# Antibody variants against a Streptomyces CPCC domain protein

A loop glutamate, paired with an arginine from each antibody chain, is the signature of this site on a cysteine-rich CPCC domain-containing protein from Streptomyces. The rest of the site consists of loops and short helices rich in aromatic residues. All structures and outcomes here come from computer models, and none has been checked in the laboratory.

Target sequence: MTGPRHHPAPPPPPLPPLEELLPCPCCGHRTLGELWAYEICPVCYWEEDPFQLRHPTSGGGPNHGLSLIEAQANYRRIGAVTEEMRRYVRPPRDDEPVDPGFRPADPGRDPFEQGPAHDPMPGDLTTLYYWRPTYWRRHLAP

Starting antibody Fv: VH: QITLKESGPTLVKPTQTLTLTCTFSGFSLSDGEVRLSWIRQPPGKALEWLASISGADIKFYNPSLKSRLTVTKDTSKNQVVLTMTNMDPVDTATYYCARIGSKGFVYWGQGTLVTVSS VL: DIQMTQSPSSLSTSVGDRVTITCRASQDIYPNLAWYQQKPGKAPKLLIYDATNLESGVASRFSGSGSGTDFTFTISSLQPEDVATYFCQQRLDGRFTFGQGTKLEIK

This is the structural model for those sequences.
């Protein structure tokens, strides 16, 4: 092989019309086909986890102790969540654009939940994306 | 020490609703990283994943069975409950509760055999 | 839905022999594959994760290889206590699917 392998995953099935494809919270690219499928993003290798999106500083969850904020920083620096996973990722395709308004999570700007996660989940779970105008906590101070 | 244990009826009649409880210790669903799954195994056959629930109350179901399944949790009791409606003899299986992590399913309960017959 | 196909379905061999079991995924799952051992009446035990990594406390005679769609599980020298059914399992997503299993017996 002359470089990293490029193994495009089969496209996941479409999701509801409001959010046809789900953005990966790590790289921002619209690569995830089904809400709550716990898919691994083919572009950055982040495993979808609603808990780590709600608590982006937490190393809990399926990402090997890596928080979302750390994974976002790693992706910007090396193109994957970790050095080990660089060999498995691929560049985003033309049909996998960055979600509008996507940016790294910033607890000083974004009003993430504090402390233990005992708050009720929002009724519309597509409102968890902190960079979107539909963010469920958009009216709160950070 | 992490442990999980399944409890509930061992015999169910066709069309009845099965309710199984997974009681666990050594961790809490409030820990945030935790995701528990229900997995069944018909005698002599492959394992089949049924449902998962996270400490954040995110639920995910096997699409072929979704209309029959409900999973809930009681964080204060360290319990997860599976409900499966309209049981049929083909649903006879050992039902497991297991914790999924970054490596896979490391922690399993002992399983409980549920027989569905008249 | 990602299908996992194991081969062979059963295998009978002698203590000390090398055992090879294969697993094929219906699509590219990269290294996202685990191998489990299950003895009669017991829950599965994780042996290998991410295709090649031994779980803590697992004997070094067990190994895994492969990526993409084709994976191999090997016991370098079969021991009497290795009589069990072995399953592969994909975890590319949260719809975990399992191979049908390979029943391993000693002649």
């Amino acid at each position: 092989m002359t470089g990293p392998r490029h193994h495009p995953a089969p496209p996941p099935p479409p999701l509801p019309p409001l959010e046809e494809l789900l953005p990966c919270p790590c790289c921002g690219h619209r690569t995830l086909g089904e809400l709550w499928a716990y898919e691994i993003c083919p572009v950055c290798y982040w495993e979808e986890d609603p808990f780590q999106l709600r608590h982006p500083t937490s190393g809990g969850g399926p990402n090997h102790g890596l928080s979302l904020i750390e994974a976002q920083a790693n992706y910007r620096r090396i193109g994957a969540v970790t050095e080990e996973m660089r060999r498995y990722v691929r560049p985003p395709r033309d049909d996998e654009p960055v979600d509008p308004g996507f940016r790294p999570a910033d607890p000083g700007r974004d009003p993430f939940e504090q402390g233990p996660a005992h708050d009720p989940m929002p009724g519309d779970l597509t409102t968890l994306y902190y960079w979107r105008p539909t963010y469920w906590r958009r009216h709160l101070a950070p | 020490q992490i442990t999980l244990k399944e409890s509930g009826p061992t015999l169910v009649k066709p069309t009845q609703t099965l309710t199984l409880t997974c009681t666990f210790s050594g961790f809490s669903l409030s820990d945030g990283e935790v995701r528990l799954s229900w997995i069944r195994q018909p005698p002599g056959k492959a394992l089949e994943w049924l449902a998962s629930i996270s400490g954040a109350d995110i639920k995910f179901y096997n699409p072929s069975l979704k209309s029959r399944l409900t999973v809930t949790k009681d964080t204060s009791k360290n319990q997860v409950v599976l409900t499966m409606t309209n049981m049929d003899p083909v649903d006879t299986a050992t039902y497991y509760c297991a914790r999924i992590g970054s490596k896979g399913f490391v922690y399993w309960g002992q399983g409980t055999l549920v027989t569905v017959s008249s | 839905d990602i299908q996992m196909t194991q081969s062979p379905s059963s295998l009978s061999t002698s203590v000390g022999d090398r055992v090879t079991i294969t697993c094929r995924a219906s699509q590219d799952i990269y290294p996202n594959l685990a191998w489990y051992q299950q003895k009669p009446g017991k829950a599965p035990k994780l042996l290998i994760y991410d295709a090649t990594n031994l779980e803590s406390g697992v004997a070094s005679r067990f190994s895994g290889s492969g990526s993409g769609t084709d994976f191999t599980f090997t016991i370098s020298s079969l021991q009497p206590e290795d009589v069990a059914t072995y399953f592969c399992q994909q975890r590319l997503d949260g719809r975990f699917t399992f191979g049908q299993g390979t029943k391993l017996e000693i002649k």

Binder residues carry H: for the heavy chain or L: for the light chain, while target residues have no prefix. Numbering is sequential along each chain. Each mutant is built on the baseline, the best design so far, and compared with it.

## 1. H:Arginine 35 to lysine

Changing H:arginine 35 to lysine is predicted to be very harmful. In CDR-H1, H:Arg35 lies against Tyr38 and forms a salt bridge with Glu47, the loop glutamate. With lysine, the model finds no reliable binding arrangement. Charge alone seems insufficient: arginine's reach and flat guanidinium group probably matter too.

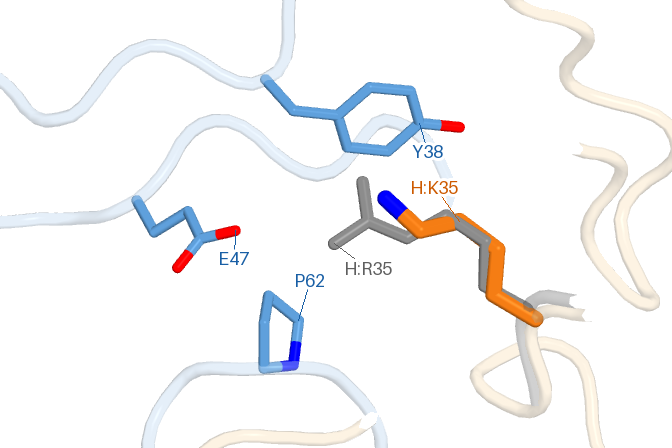
H:Arginine 35 to lysine, overlaid on the baseline pose, with the old side chain gray, the new one orange, and target Tyr38, Glu47 and Pro62 blue. These views use one predicted model apiece and draw its polar contacts as dashes; the text goes by what most predictions agree on, which may be fewer bonds.

## 2. L:Proline 31 to tyrosine

The mutant with L:proline 31 to tyrosine is far inferior by the score. This CDR-L1 proline rests against Tyr88, and after the mutation the complex cannot be placed with confidence. Tyrosine may be too large, or the loop may need proline's rigidity.

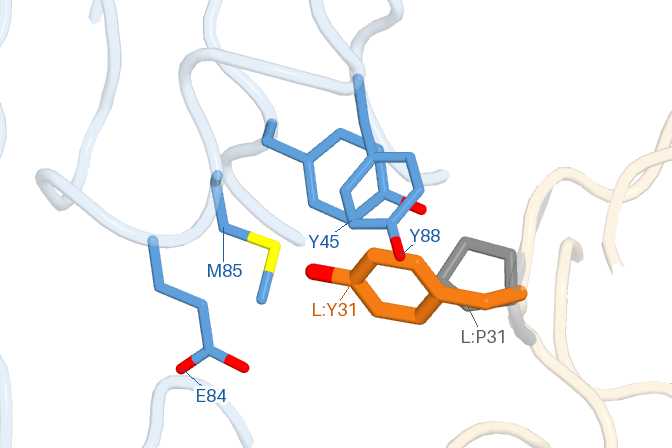
L:Proline 31 to tyrosine, overlaid on the baseline pose near Tyr45, Glu84, Met85 and Tyr88.

## 3. L:Tyrosine 30 to lysine

Mutating L:tyrosine 30 to lysine is predicted to be helpful, and this mutant becomes the baseline. Both side chains only graze Tyr45 and Tyr88 from CDR-L1, so local contacts do not explain the gain. Elsewhere, H:Ser102 adds a backbone hydrogen bond to His64, while H:Ile58 loses contact with Met121.

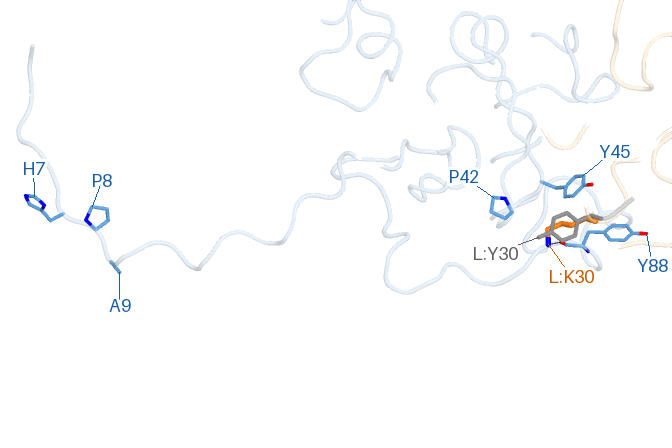
L:Tyrosine 30 to lysine, with target residues including Pro42, Tyr45 and Tyr88.

## 4. L:Asparagine 32 to tyrosine

By the score, L:asparagine 32 to tyrosine is far inferior to the baseline. The CDR-L1 asparagine hydrogen-bonds to Tyr45, whereas the mutant has no dependable modelled position. A large ring plausibly crowds a space that suits a small amide.

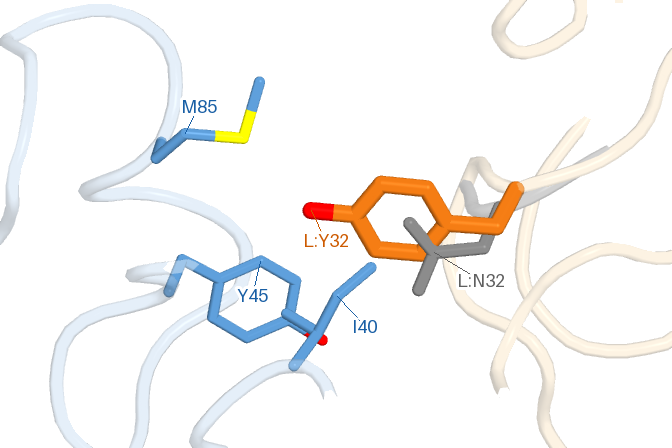
L:Asparagine 32 to tyrosine, shown with Ile40, Tyr45 and Met85.

## 5. H:Aspartate 31 to tryptophan and H:alanine 56 to threonine

Together, H:aspartate 31 to tryptophan and H:alanine 56 to threonine are predicted to be harmless but bring no gain, so neither is kept. In CDR-H1, the aspartate only brushes Phe51, Pro116 and Ala117, and tryptophan finds no lasting partner. In CDR-H2, threonine meets Met121 just as alanine does.

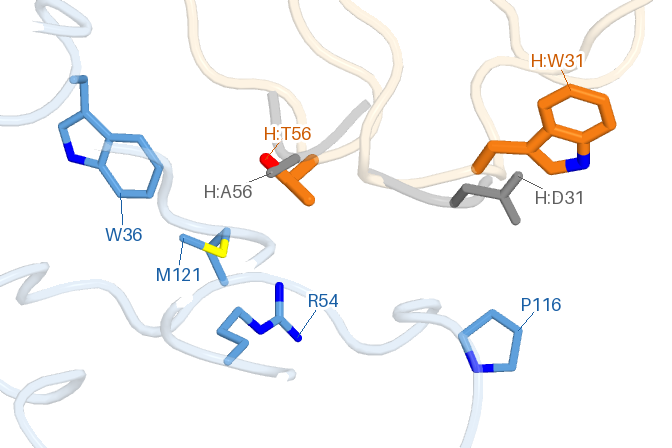
H:Aspartate 31 to tryptophan and H:alanine 56 to threonine, with Trp36, Arg54, Pro116 and Met121.

## 6. L:Leucine 92 to isoleucine

Changing L:leucine 92 to isoleucine leaves the score about level, and the baseline stands. Either residue joins CDR-L3 to Ile40 through a hydrogen bond between backbones, which probably explains why a similar side chain is tolerated.

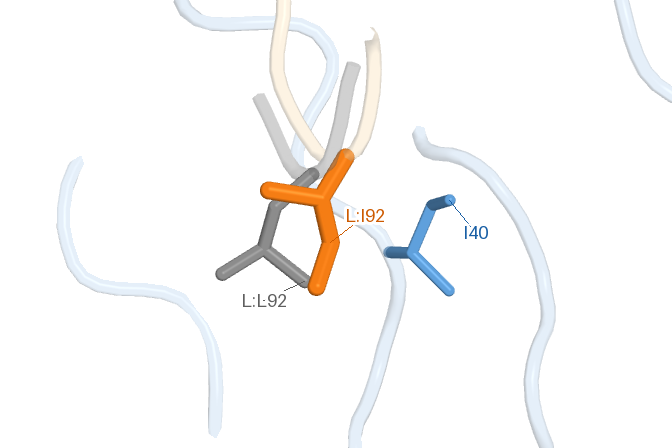
L:Leucine 92 to isoleucine beside Ile40.

## 7. L:Leucine 92 to alanine

Trimming L:leucine 92 to alanine is predicted to be harmless, though it is not carried forward. The backbone bond with Ile40 gives way to a faint contact, L:Asp93 leaves Glu39, and L:Gly94 loses its backbone bond with Ala37. These CDR-L3 contacts therefore appear to contribute little.

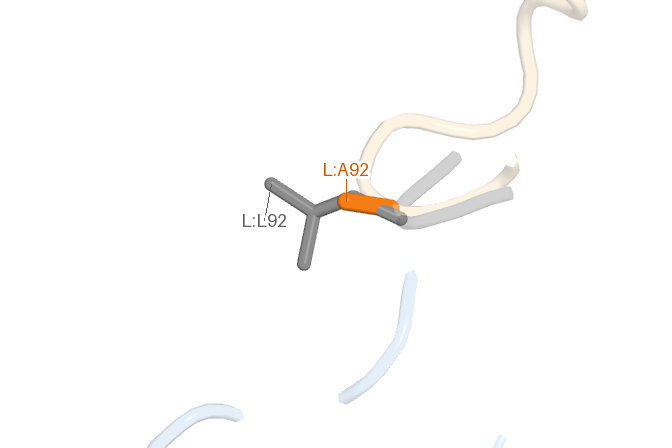
L:Leucine 92 to alanine, with no target residue near enough to draw.

## 8. H:Arginine 35 to phenylalanine

The mutation of H:arginine 35 to phenylalanine is predicted to be strongly harmful. No trustworthy pose emerges. An aromatic ring might in principle replace the packing against Tyr38, but it offers no charge to Glu47.

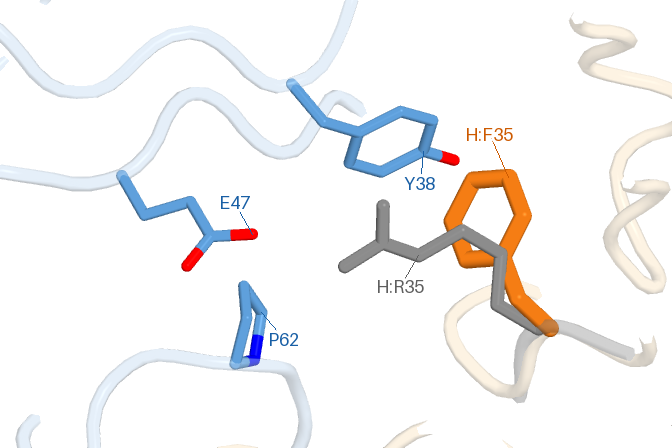
H:Arginine 35 to phenylalanine, overlaid on the baseline pose with Tyr38, Glu47 and Pro62.

## 9. H:Arginine 35 to histidine

With H:arginine 35 to histidine, the design is far inferior by the score. Histidine still lies against Tyr38 and even hydrogen-bonds to it, but the Glu47 salt bridge disappears, as does the contact between H:Phe60 and Glu34. Engaging Tyr38 apparently cannot make up for releasing Glu47.

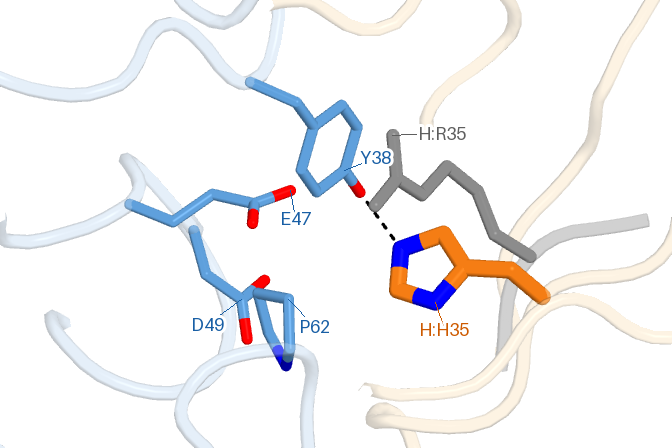
H:Arginine 35 to histidine among Tyr38, Glu47, Asp49 and Pro62.

## 10. H:Glycine 32 to arginine

Changing H:glycine 32 to arginine is predicted to be harmful, so glycine stays. This CDR-H1 position trades a glancing contact with Phe51 for one with His118, while H:Ile58 regains Met121. The contacts leave the decline unexplained, although the loop may prefer glycine's flexibility.

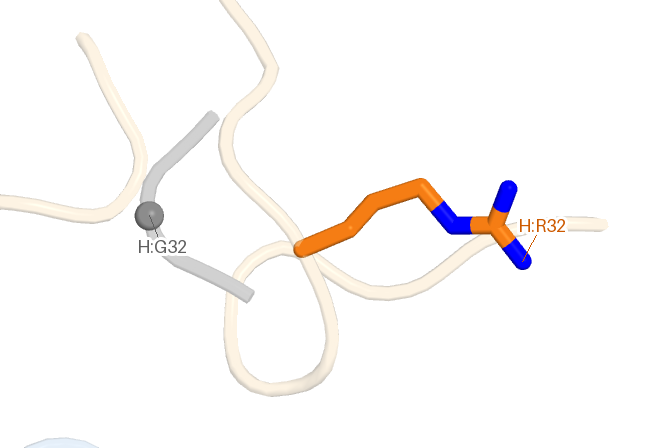
H:Glycine 32 to arginine, with the baseline binder overlaid on the new pose and no target residue near enough to draw.

## 11. H:Alanine 56 to tyrosine

The mutant carrying H:alanine 56 to tyrosine is superior by the score and becomes the baseline. Alanine reaches only Met121, while tyrosine also covers Pro50, Phe51 and Arg54 on a target helix. Its broad ring likely fills space that alanine and threonine leave open. The gain comes despite losing the L:Leu92 bond with Ile40 and the L:Asp93 contact with Glu39.

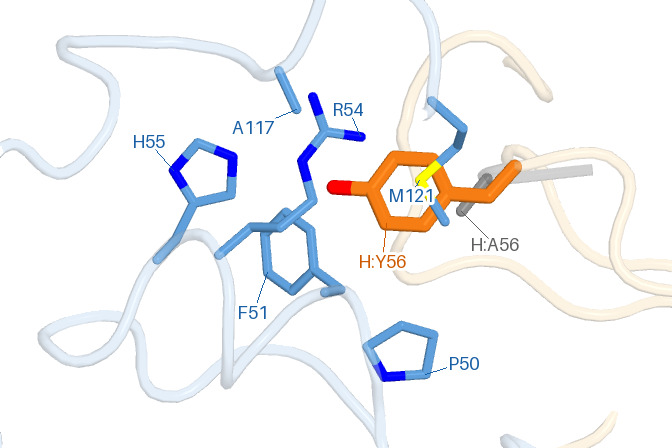
H:Alanine 56 to tyrosine, with target residues including Pro50, Phe51, Arg54 and Met121.

## 12. H:Serine 102 to tryptophan and L:lysine 30 to methionine

Combining H:serine 102 to tryptophan with L:lysine 30 to methionine is predicted to be harmless, without improving on the baseline, and neither is retained. In CDR-H3, tryptophan keeps serine's packing against Pro62 and His64 but loses the backbone hydrogen bond to His64. Methionine extends lysine's Tyr88 contact to Ile40, Pro42 and Tyr45. Nearby, L:Asn32 settles against Ile40 and Tyr45, and L:Leu92 recovers its backbone bond. The mutations may offset each other, or each may matter little.

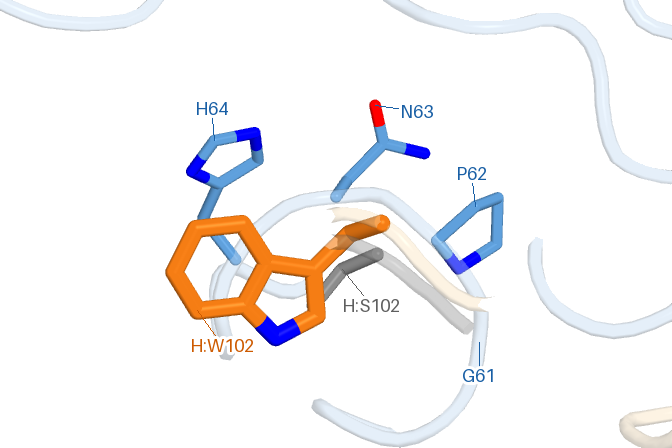
H:Serine 102 to tryptophan beside Gly61, Pro62, Asn63 and His64.

## 13. H:Arginine 35 to tyrosine

By the score, H:arginine 35 to tyrosine is far inferior. Arginine's hold on Tyr38 and Glu47 is replaced by an uncertain pose. Alongside lysine, phenylalanine and histidine, this suggests that the position needs both arginine's charge and its shape.

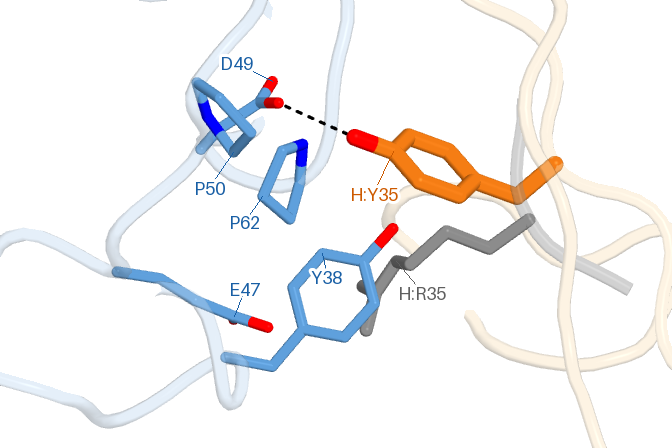
H:Arginine 35 to tyrosine, shown with Tyr38, Glu47, Asp49, Pro50 and Pro62.

## 14. H:Phenylalanine 60 to asparagine and H:lysine 103 to tyrosine

Pairing H:phenylalanine 60 to asparagine with H:lysine 103 to tyrosine is predicted to be very helpful, and both enter the baseline. In CDR-H2, phenylalanine's contact with Ala37 is exchanged for a hydrogen bond from asparagine to the Trp36 backbone. In CDR-H3, tyrosine rests against His64, which lysine scarcely reaches.

Elsewhere, H:Glu33 gains contact with Gly60, H:Ser102 bonds to the Gly61 backbone, and L:Leu92 regains its bond with Ile40, while L:Asn32 loses its bond to Tyr45. An amide plausibly suits exposed loop backbone, and a ring suits histidine, but neither mutation is tested alone, so the credit cannot be divided.

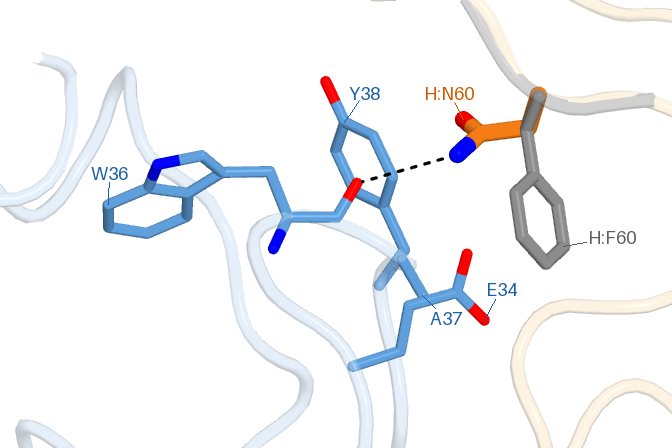
H:Phenylalanine 60 to asparagine near Glu34, Trp36, Ala37 and Tyr38.

## The resulting design and what the target favors

The best design is mutant 14, far superior to the start by the score and with a confidently modelled interface. It carries L:Lys30, H:Tyr56, H:Asn60 and H:Tyr103.

Final sequence: VH: QITLKESGPTLVKPTQTLTLTCTFSGFSLSDGEVRLSWIRQPPGKALEWLASISGYDIKNYNPSLKSRLTVTKDTSKNQVVLTMTNMDPVDTATYYCARIGSYGFVYWGQGTLVTVSS VL: DIQMTQSPSSLSTSVGDRVTITCRASQDIKPNLAWYQQKPGKAPKLLIYDATNLESGVASRFSGSGSGTDFTFTISSLQPEDVATYFCQQRLDGRFTFGQGTKLEIK

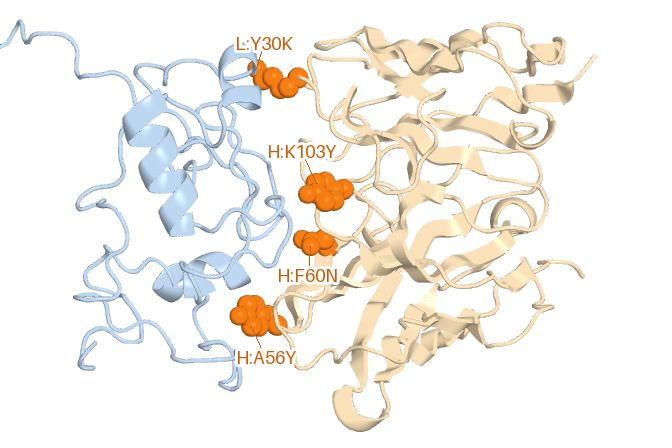
The whole final complex, with the target pale blue, the binder pale orange and side chains that differ from the start as orange spheres.

The predictions favor an interface anchored on Glu47 by H:Arg35, accompanied by L:Arg91, which is not varied here. Around that anchor, they favor a broad aromatic at H:56 against the Pro50 to Arg54 helix, and a small amide at H:60 together with an aromatic at H:103. H:Glu33 and H:Ser102 supply hydrogen bonds along the Gly60 to His64 loop, joined by L:Asp50 at His64. Near Tyr45 and Tyr88, the preference is for compact L:Pro31 and a flexible chain such as lysine at L:30.

The side chain at L:92 appears forgiving, and extra contacts do not always mean a better design. The predictions argue against replacing H:Arg35, even with lysine, and against putting bulky residues in place of L:Pro31, L:Asn32 or H:Gly32.